# Shaping a nanobody against a transposase IS200-like domain

A lysine on a helix of the target, a transposase IS200-like domain-containing protein, sits amid a cluster of nanobody side chains. Around it, positive charges mix with hydrophobic patches.

Target: MTDLYQNKYRIASARNPYWDYGWNGSYFVTICTKDRICWFGDVVDGKMRLSEMGDIANKCWREIPTHFPFVKLGNHVIMPNHVHGIVIIDKPYDHPVVIETQDFASLSPPPSPQSIPPKNQFGPQSKNLASIIRGFKIGVTKNARLINPDFAWQSRYHDHIIRNEKSFQNISAYIKNNPQKWHEDRFHANDRKPC

Starting nanobody: QVQLQESGGGLVQAGGSLRLSCAASGSTDGIDATDWDRQAPGKQRELVATIFKNGKTLYADSVKGRFTISRDNAKNTVYLQMNSLKPEDTAVYYCNALTTDDDDDLPDYWGQGTQVTVSS

The predicted pose of the binder on its target:
């Protein structure tokens, strides 16, 4: 189980061409610093010790829902040279004007599938995973460059669509335990300079 | 490609004001943030101020309350209003545009710089 998830997340570089990354869903992302420079701190006794830039990355991650109100966050971790996190896109579906508290009590669930088409589906370009991660990366970059102007991200990011509750729980645990396993590099194809 | 041209530098007495301009041309739709950076002789370059696409701003502590970054979208121009200038503000000021390409890279584009000299 752990080996499978580590292998999947290490290599996934291309997006699924049949998936709309603006759809509601849970997305596991990994975002790395350029040249794997350990800008964000180090791991001491199995725990992440954040640098000033690590604090910036942590703050920017936690502020994502402030910029994208339709986003909720699962677990995340700031590692010395990368970030893991779960981004949950949860856009409202129902139109608010048709919902009253008393009408909720009087509305029976339909006996068949909900066939009401999505009324808010017009596809704004800034409401997808790429836009969320772009905003995060830009915010970290400019704040980190107040400390060191050489800060930069590695190109692209890795994403994985979380399709069920078991996978969500497994990935959440992987993220939580990441600092304890920092010294372990058996599954990294790129172990030339792990921090 | 983005091209940046700074202007508005010059010599000014301490306590005075200058307004720098950064005119952007080329593929300006991809600009996500525009900065002013400065570099004094013998010192490292430092970020002075940022304006993000959404209009939010960021300032170095050394210039807060004295400098204001702003943008005119119709002219594709970012301004740095510098008030209460000090001799320590003497530097070459550079405009930088942080962009995002189709591969989610964040390439930087830089102007040539404009000299600001604050006397006395």
């Amino acid at each position: 189980m752990t080996d499978l998830y580590q292998n999947k997340y290490r290599i996934a570089s291309a997006r699924n061409p049949y998936w709309d990354y603006g759809w509601n869903g849970s997305y596991f992302v990994t975002i790395c610093t350029k040249d794997r420079i350990c800008w964000f701190g180090d791991v001491v006794d199995g725990k992440m010790r954040l640098s000033e830039m690590g604090d910036i990355a942590n703050k920017c991650w936690r502020e994502i829902p402030t910029h994208f109100p339709f986003v909720k966050l699962g677990n995340h971790v700031i590692m010395p040279n990368h970030v893991h996190g779960i981004v949950i896109i949860d856009k409202p579906y129902d139109h608010p004007v048709v919902i009253e508290t008393q009408d909720f009590a009087s509305l029976s669930p339909p006996p068949s599938p909900q066939s009401i088409p999505p009324k808010n589906q017009f596809g704004p370009q800034s409401k997808n995973l790429a836009s969320i991660i772009r905003g995060f990366k830009i915010g970290v970059t400019k704040n980190a460059r107040l400390i060191n102007p050489d800060f930069a991200w590695q190109s692209r990011y890795h994403d994985h669509i979380i399709r069920n509750e078991k996978s969500f729980q497994n990935i959440s645990a992987y993220i939580k335990n990441n600092p304890q396993k920092w010294h372990e590099d058996r599954f990294h194809a790129n172990d030339r300079k792990p921090c | 490609q983005v091209q940046l041209q700074e202007s508005g530098g010059g010599l000014v007495q301490a306590g005075g004001s200058l307004r720098l301009s950064c005119a952007a041309s080329g593929s300006t739709d991809g600009i996500d943030a525009t900065d002013w950076d400065r570099q004094a002789p013998g010192k490292q370059r430092e970020l002075v101020a940022t304006i993000f696409k959404n209009g939010k701003t960021l300032y170095a502590d050394s210039v807060k309350g004295r400098f204001t970054i702003s943008r005119d979208n119709a002219k594709n121009t970012v301004y740095l209003q510098m008030n209460s200038l000090k001799p320590e503000d003497t530097a070459v000021y550079y405009c930088n545009a942080l962009t995002t390409d189709d591969d989610d890279d964040l390439p930087d584009y830089w102007g040539q710089g404009t000299q600001v000299t604050v006397s006395s």

Every structure and binding outcome here is computed, not measured.

Numbering runs sequentially along each chain, without an antibody scheme. Residues numbered up to 120 are the binder's unless marked otherwise; higher numbers are the target's. The lysine, Lys142, meets all three binding loops (CDR1, CDR2 and CDR3). Each trial modifies the current lead, initially the starting nanobody.

## Trial 1

Q: What does G30A do in CDR1?

A: It is predicted to bind more tightly and becomes the current lead. Neither glycine nor alanine steadily touches the target, so the methyl group may act by restricting the loop. Elsewhere, Asp105 gains a hydrogen bond to the target's Arg156 backbone, while Asp104 loses one to Lys137.

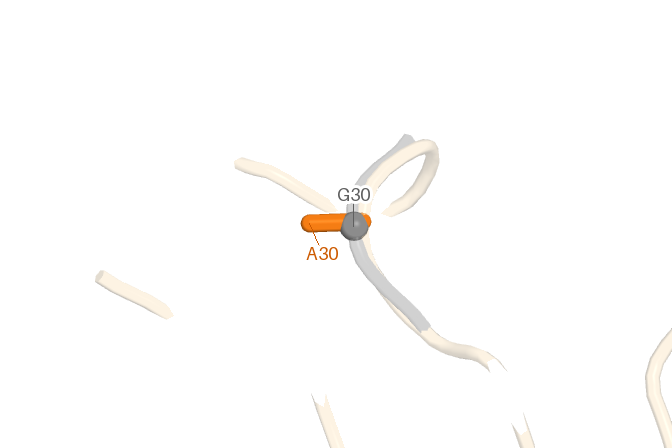
G30A, with the old side chain gray and the new orange; target residues, blue in other close-ups, are too distant to draw. Throughout, dashed lines are the polar contacts of just the one model drawn; the text goes by what most predictions agree on, which may be fewer bonds.

## Trial 2

Q: How does K53R/D103Y/D104L fare?

A: Predicted binding is weaker, so the lead stays. In CDR3, Tyr103 rests against target Arg156 and Leu104 against Ala130 and Tyr157, but the aspartates' salt bridges to Arg156 and Arg134 disappear. CDR2's Arg53 also brings positive charge near Arg134. Poorer charge pairing may outweigh the new packing.

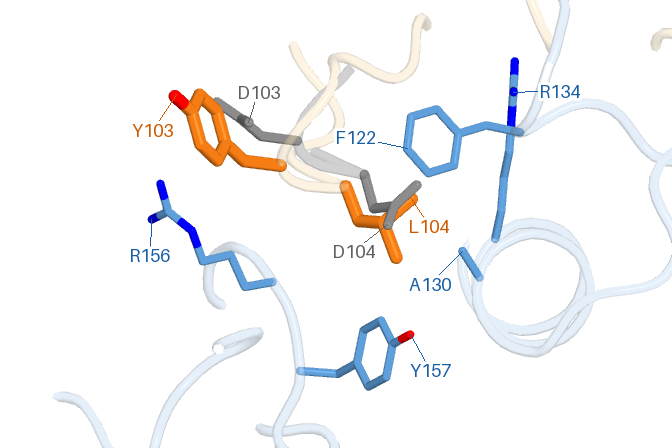
D103Y/D104L beside target Ala130, Arg134, Arg156 and Tyr157.

## Trial 3

Q: And D104L alone?

A: It is predicted to bind far more weakly and is dropped. Leucine cannot keep Asp104's salt bridge to target Arg134, which this lead seems to need, and no reliable complex emerges.

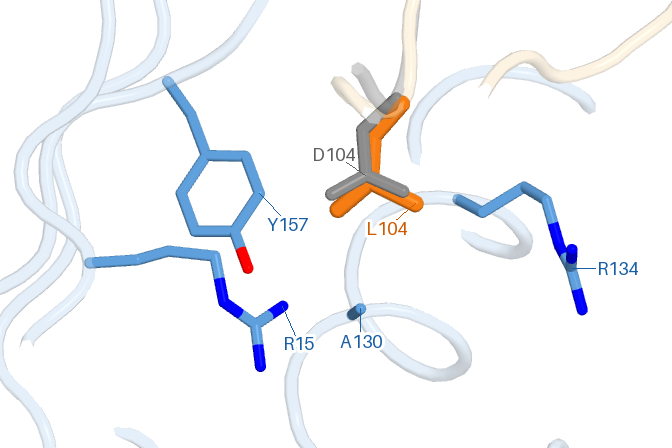
D104L near target Arg15, Ala130, Arg134 and Tyr157.

## Trial 4

Q: What follows from N96K in CDR3?

A: Much weaker binding is predicted, with no dependable placement. Asn96, which stays, hydrogen-bonds to target Lys142; a lysine here would probably repel that partner.

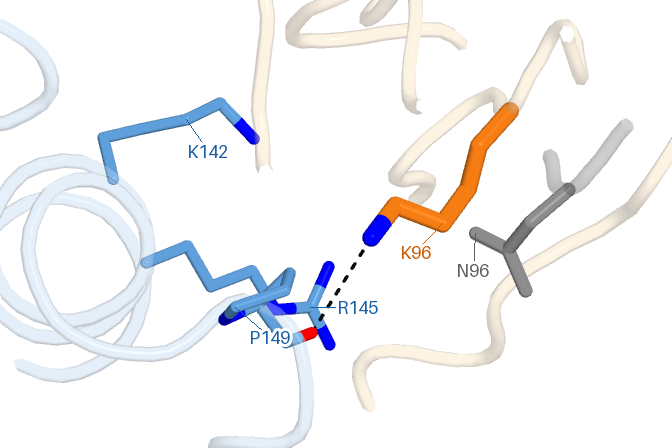
N96K near target Lys142, Arg145 and Pro149.

## Trial 5

Q: What about D104V?

A: This variant is expected to bind far more weakly and is discarded. Its position is uncertain, but valine, like leucine, removes the charge that pairs with target Arg134.

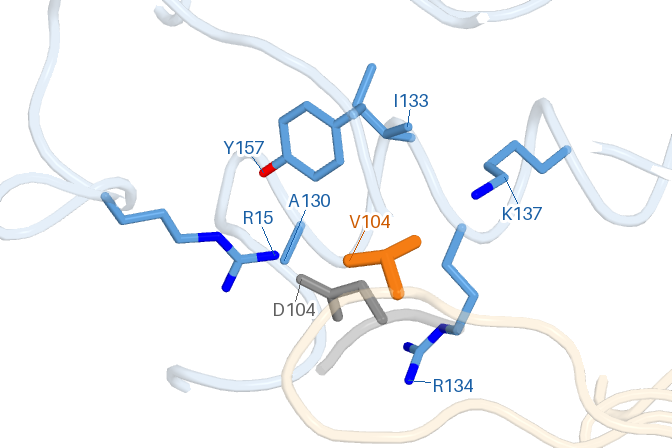
D104V near target Ile133, Arg134, Lys137 and Tyr157.

## Trial 6

Q: What does T100A/D102E/D105N do in CDR3?

A: Predicted binding tightens, and all three changes carry forward. Ala100 still touches target Arg134 without threonine's hydrogen bond, and position 102 still lacks a steady partner. Asn105 hydrogen-bonds to Ser155, where aspartate used the Arg156 backbone. Meanwhile, Asp104 trades its Arg134 salt bridge for a backbone hydrogen bond to Lys137. No single change can take the credit.

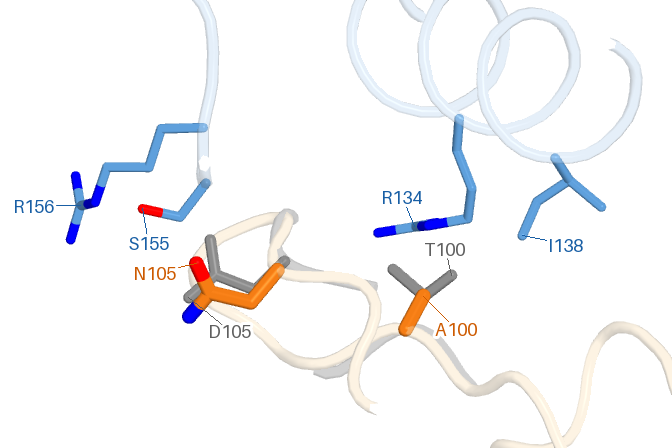
T100A/D105N with target Arg134, Ile138, Ser155 and Arg156.

## Trial 7

Q: How does Y59F/L98N/D103G compare?

A: It is predicted to bind much more weakly, with no trustworthy pose, and the lead stands. In CDR3, polar asparagine replaces a leucine lying against target Ile138, Thr141 and Lys142, and glycine removes a salt bridge to Arg156. Either seems costlier than altering CDR2's Tyr59, which only grazes Leu146.

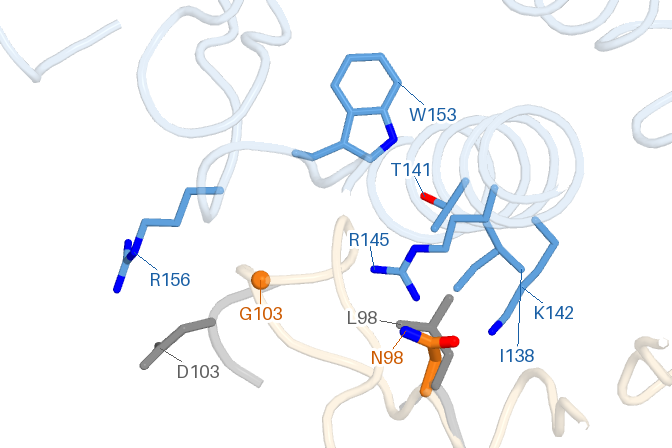
L98N/D103G overlaid on the earlier pose, near target Ile138, Lys142 and Arg156.

## Trial 8

Q: What comes of D101R/D104F/L106F in CDR3?

A: Modelled binding is far weaker, and the set is dropped. Without a reliable structure, causes are guesses: Arg101 may repel target Arg134, and the rings may crowd where Asp104 meets Tyr157 and Leu106 meets Lys137 and Ile138.

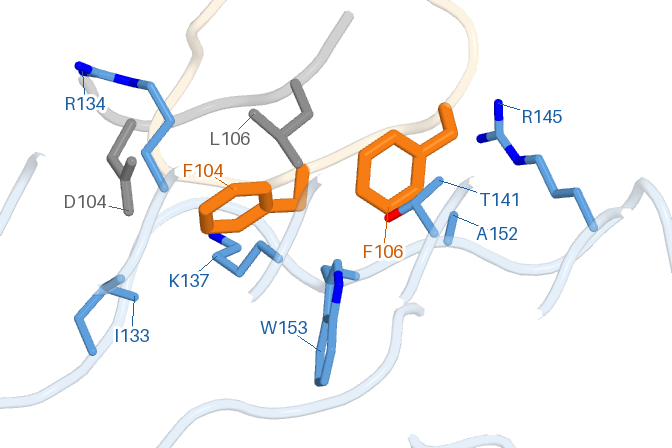
D104F/L106F overlaid on the earlier pose, near target Ile133, Lys137 and Thr141.

## Trial 9

Q: What is the effect of K53R/N54D/L98M?

A: The variant is predicted to bind more tightly and takes the lead. In CDR2, Arg53 gains contact with target Gln125, while position 54 remains unengaged. Flexible, hydrophobic Met98 keeps leucine's partners, Ile138, Thr141 and Lys142. The contributions cannot be separated.

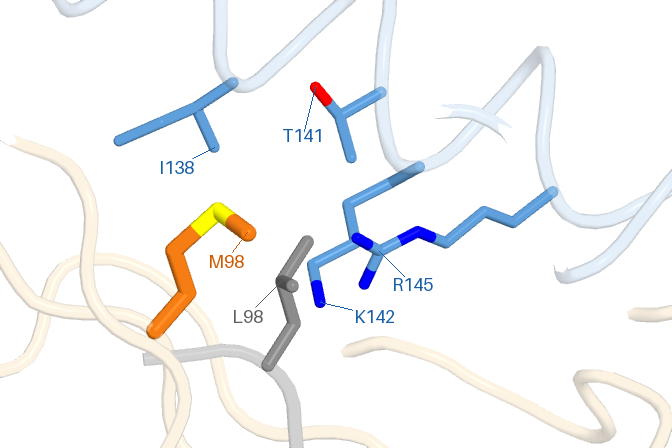
L98M beside target Ile138, Thr141, Lys142 and Arg145.

## Trial 10

Q: What happens with D32E/M98V/L106R?

A: Far weaker binding is predicted, so none is kept. CDR1's Glu32 preserves a salt bridge to target Arg134, but the shorter Val98 reaches only Ile138, and Arg106 loses leucine's contacts with Lys137 and Ile138. The nanobody shifts, and Asn96's hydrogen bond to Lys142 breaks.

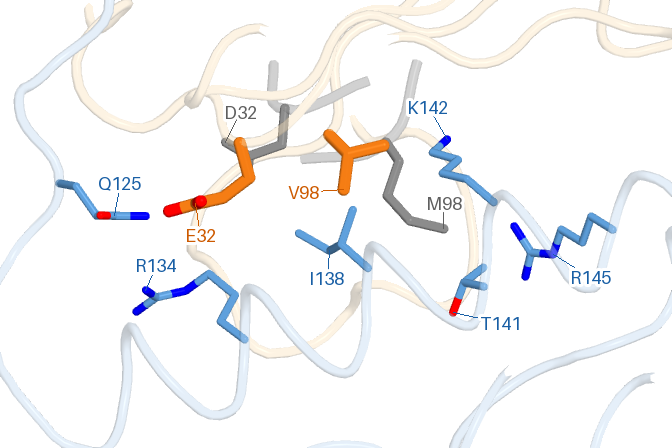
D32E/M98V with target Arg134, Ile138, Thr141 and Lys142.

## Trial 11

Q: How does D103Y/D104L/P107I fare in CDR3?

A: It is predicted to bind more tightly and becomes the current lead. Tyr103 lies against target Arg156, which Asp103 only brushes. Leu104 extends aspartate's Tyr157 contact to Ala130, Ile133 and Arg134, and its backbone hydrogen-bonds to Lys137. Position 107 has no steady contact either way.

Why the contrast with trials 2 and 3? Both aspartates have already lost their salt bridges, so replacing them plausibly costs less. Removing proline may also reshape the loop.

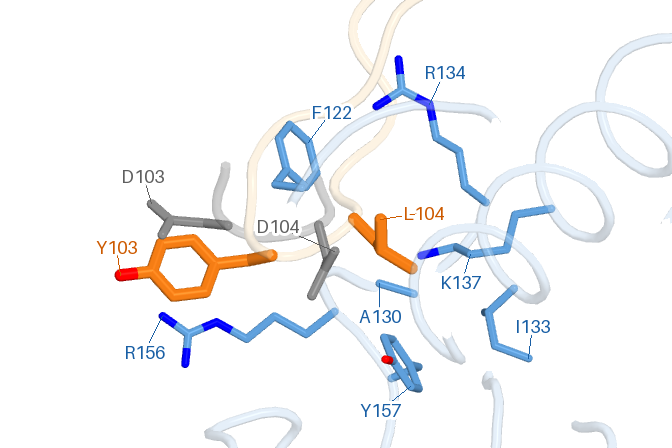
D103Y/D104L among target Ala130, Ile133, Arg134, Arg156 and Tyr157.

## Trial 12

Q: What does T50Y/F52Y/L106R do?

A: Predicted binding weakens sharply, no credible pose emerges, and the lead holds. CDR2's Thr50 and Phe52 both touch target Lys142, where tyrosines may not fit. Arg106 would also put positive charge beside Lys137.

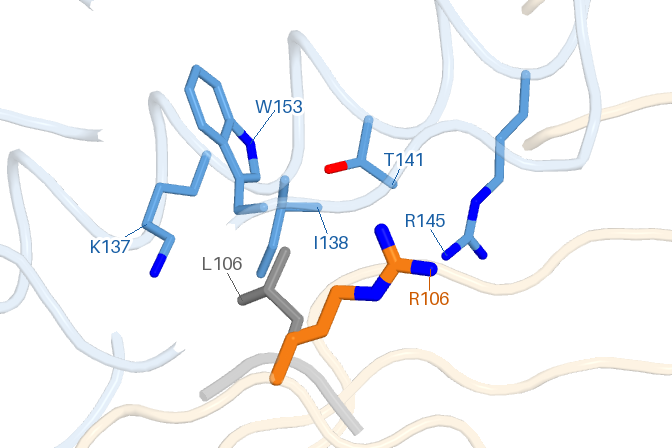
L106R overlaid on the earlier pose, near target Lys137, Ile138 and Arg145.

## Trial 13

Q: And A33I/T50S/F52L?

A: The variant is expected to bind far more weakly and is set aside. All three original residues, in CDR1 and CDR2, contact target Lys142. Resizing them together may spoil that fit, though no dependable complex shows how.

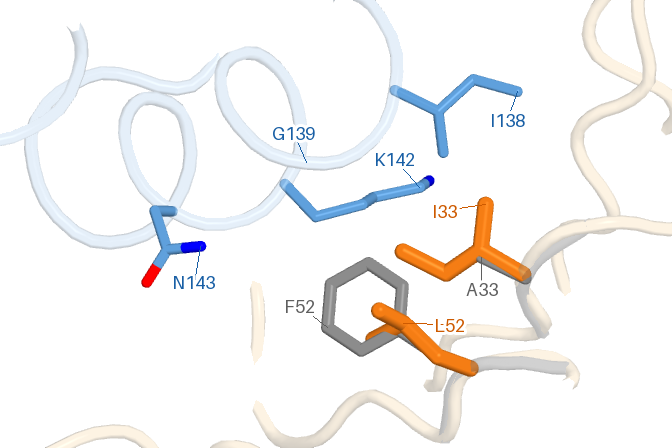
A33I/F52L overlaid on the earlier pose, near target Ile138, Gly139 and Lys142.

## Trial 14

Q: What results from F52S/D101F/L104A?

A: It is predicted to bind more weakly, leaving the lead unchanged. Ser52 merely skims target Lys142, whereas phenylalanine covers Ile138, Gly139 and Lys142. The smaller Ala104 loses Ala130, and Phe101, like aspartate, finds no steady partner. A new salt bridge from framework Arg45 to target Asp150 apparently cannot compensate.

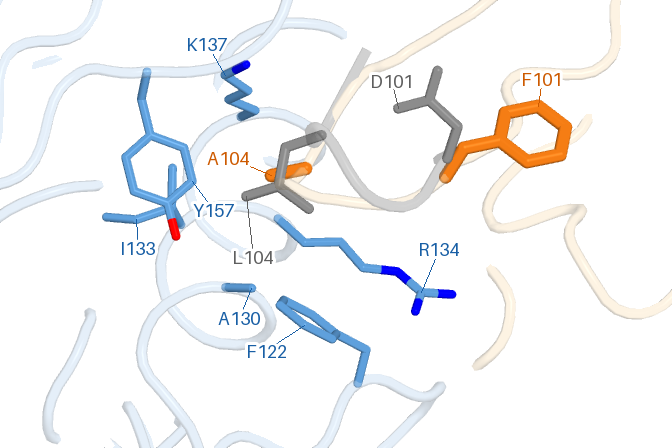
D101F/L104A with target Phe122, Ala130, Ile133 and Tyr157.

## Trial 15

Q: How does D35Y/A100V/L106V compare?

A: Computed binding is much weaker, with uncertain placement, and the set is dropped. CDR1's Tyr35 cannot keep aspartate's salt bridge to target Lys142. The valines may also matter, adding bulk against Arg134 and shortening the reach toward Lys137 and Ile138.

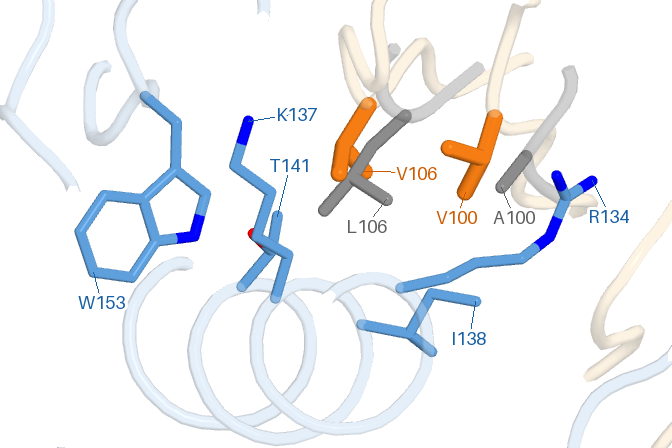
A100V/L106V near target Arg134, Lys137 and Ile138.

## Trial 16

Q: What about D35Y/L58S/L104I?

A: It is predicted to bind far more weakly and is not kept. Tyr35 touches target Lys142 without the salt bridge. CDR2's Ser58 loses that lysine and scarcely reaches Asn143 and Leu146, and Asn96's hydrogen bond goes too. Since Ile104 keeps leucine's contacts, the damage probably lies around Lys142.

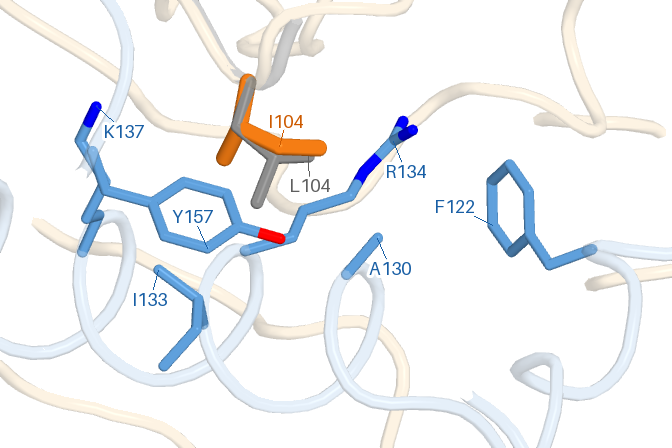
L104I among target Ala130, Ile133, Arg134 and Tyr157.

## Trial 17

Q: What follows from T50D/L58F/L104I?

A: Much weaker binding is predicted, and the lead stays. Asp50 offers an opposite charge to target Lys142, but may be costly to bury, while Phe58 may crowd leucine's place against Asn143 and Leu146. With no reliable pose, the cause remains open.

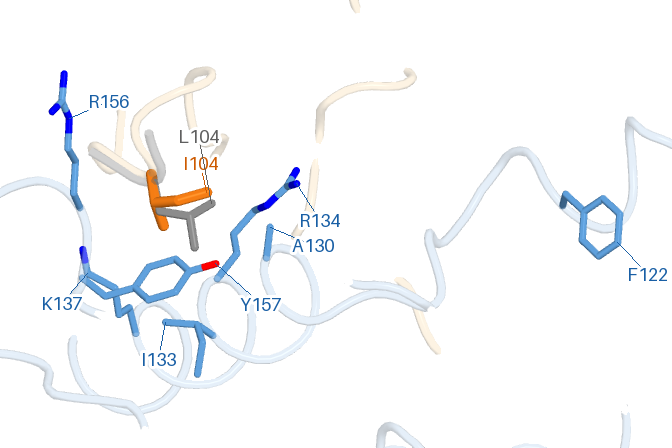
L104I near target Ile133, Lys137, Arg156 and Tyr157.

## What this target wants

The best design comes from trial 11 and is predicted to bind far more tightly than the start. It carries G30A/K53R/N54D/L98M/T100A/D102E/D103Y/D104L/D105N/P107I.

Final nanobody: QVQLQESGGGLVQAGGSLRLSCAASGSTDAIDATDWDRQAPGKQRELVATIFRDGKTLYADSVKGRFTISRDNAKNTVYLQMNSLKPEDTAVYYCNAMTADEYLNLIDYWGQGTQVTVSS

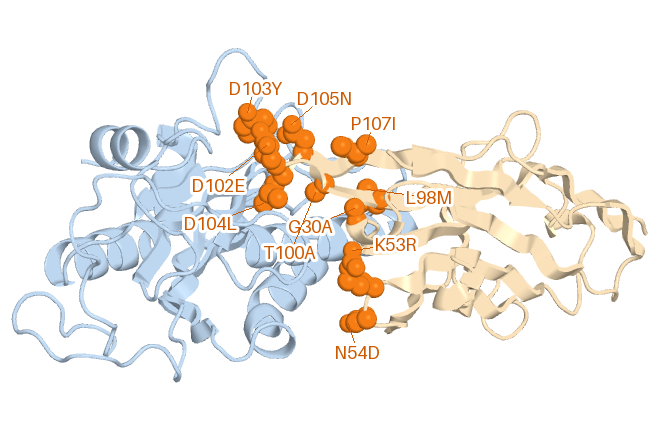
The final complex, target pale blue and binder pale orange, with side chains that differ from the start as orange spheres.

The predictions favor enclosing target Lys142. The binder supplies an acid at Asp35, a neutral hydrogen-bond partner at Asn96, small side chains at Ala33 and Thr50, and hydrophobic walls at Phe52, Leu58 and Met98. Leu106 covers target Lys137 and Ile138, while Asp32 and Asp108 pair with Arg134 and Arg145.

Position 104 depends on context: aspartate is favored while it bridges to target Arg134, and leucine suits the Ala130, Ile133 and Tyr157 patch in the remodelled loop, alongside Tyr103 against Arg156.

The predictions disfavor positive charge at binder positions 96 and 106, losing the acid at 35, and shrinking the hydrophobic walls. Most of that evidence comes from combined changes, so it speaks more firmly about regions than about single residues.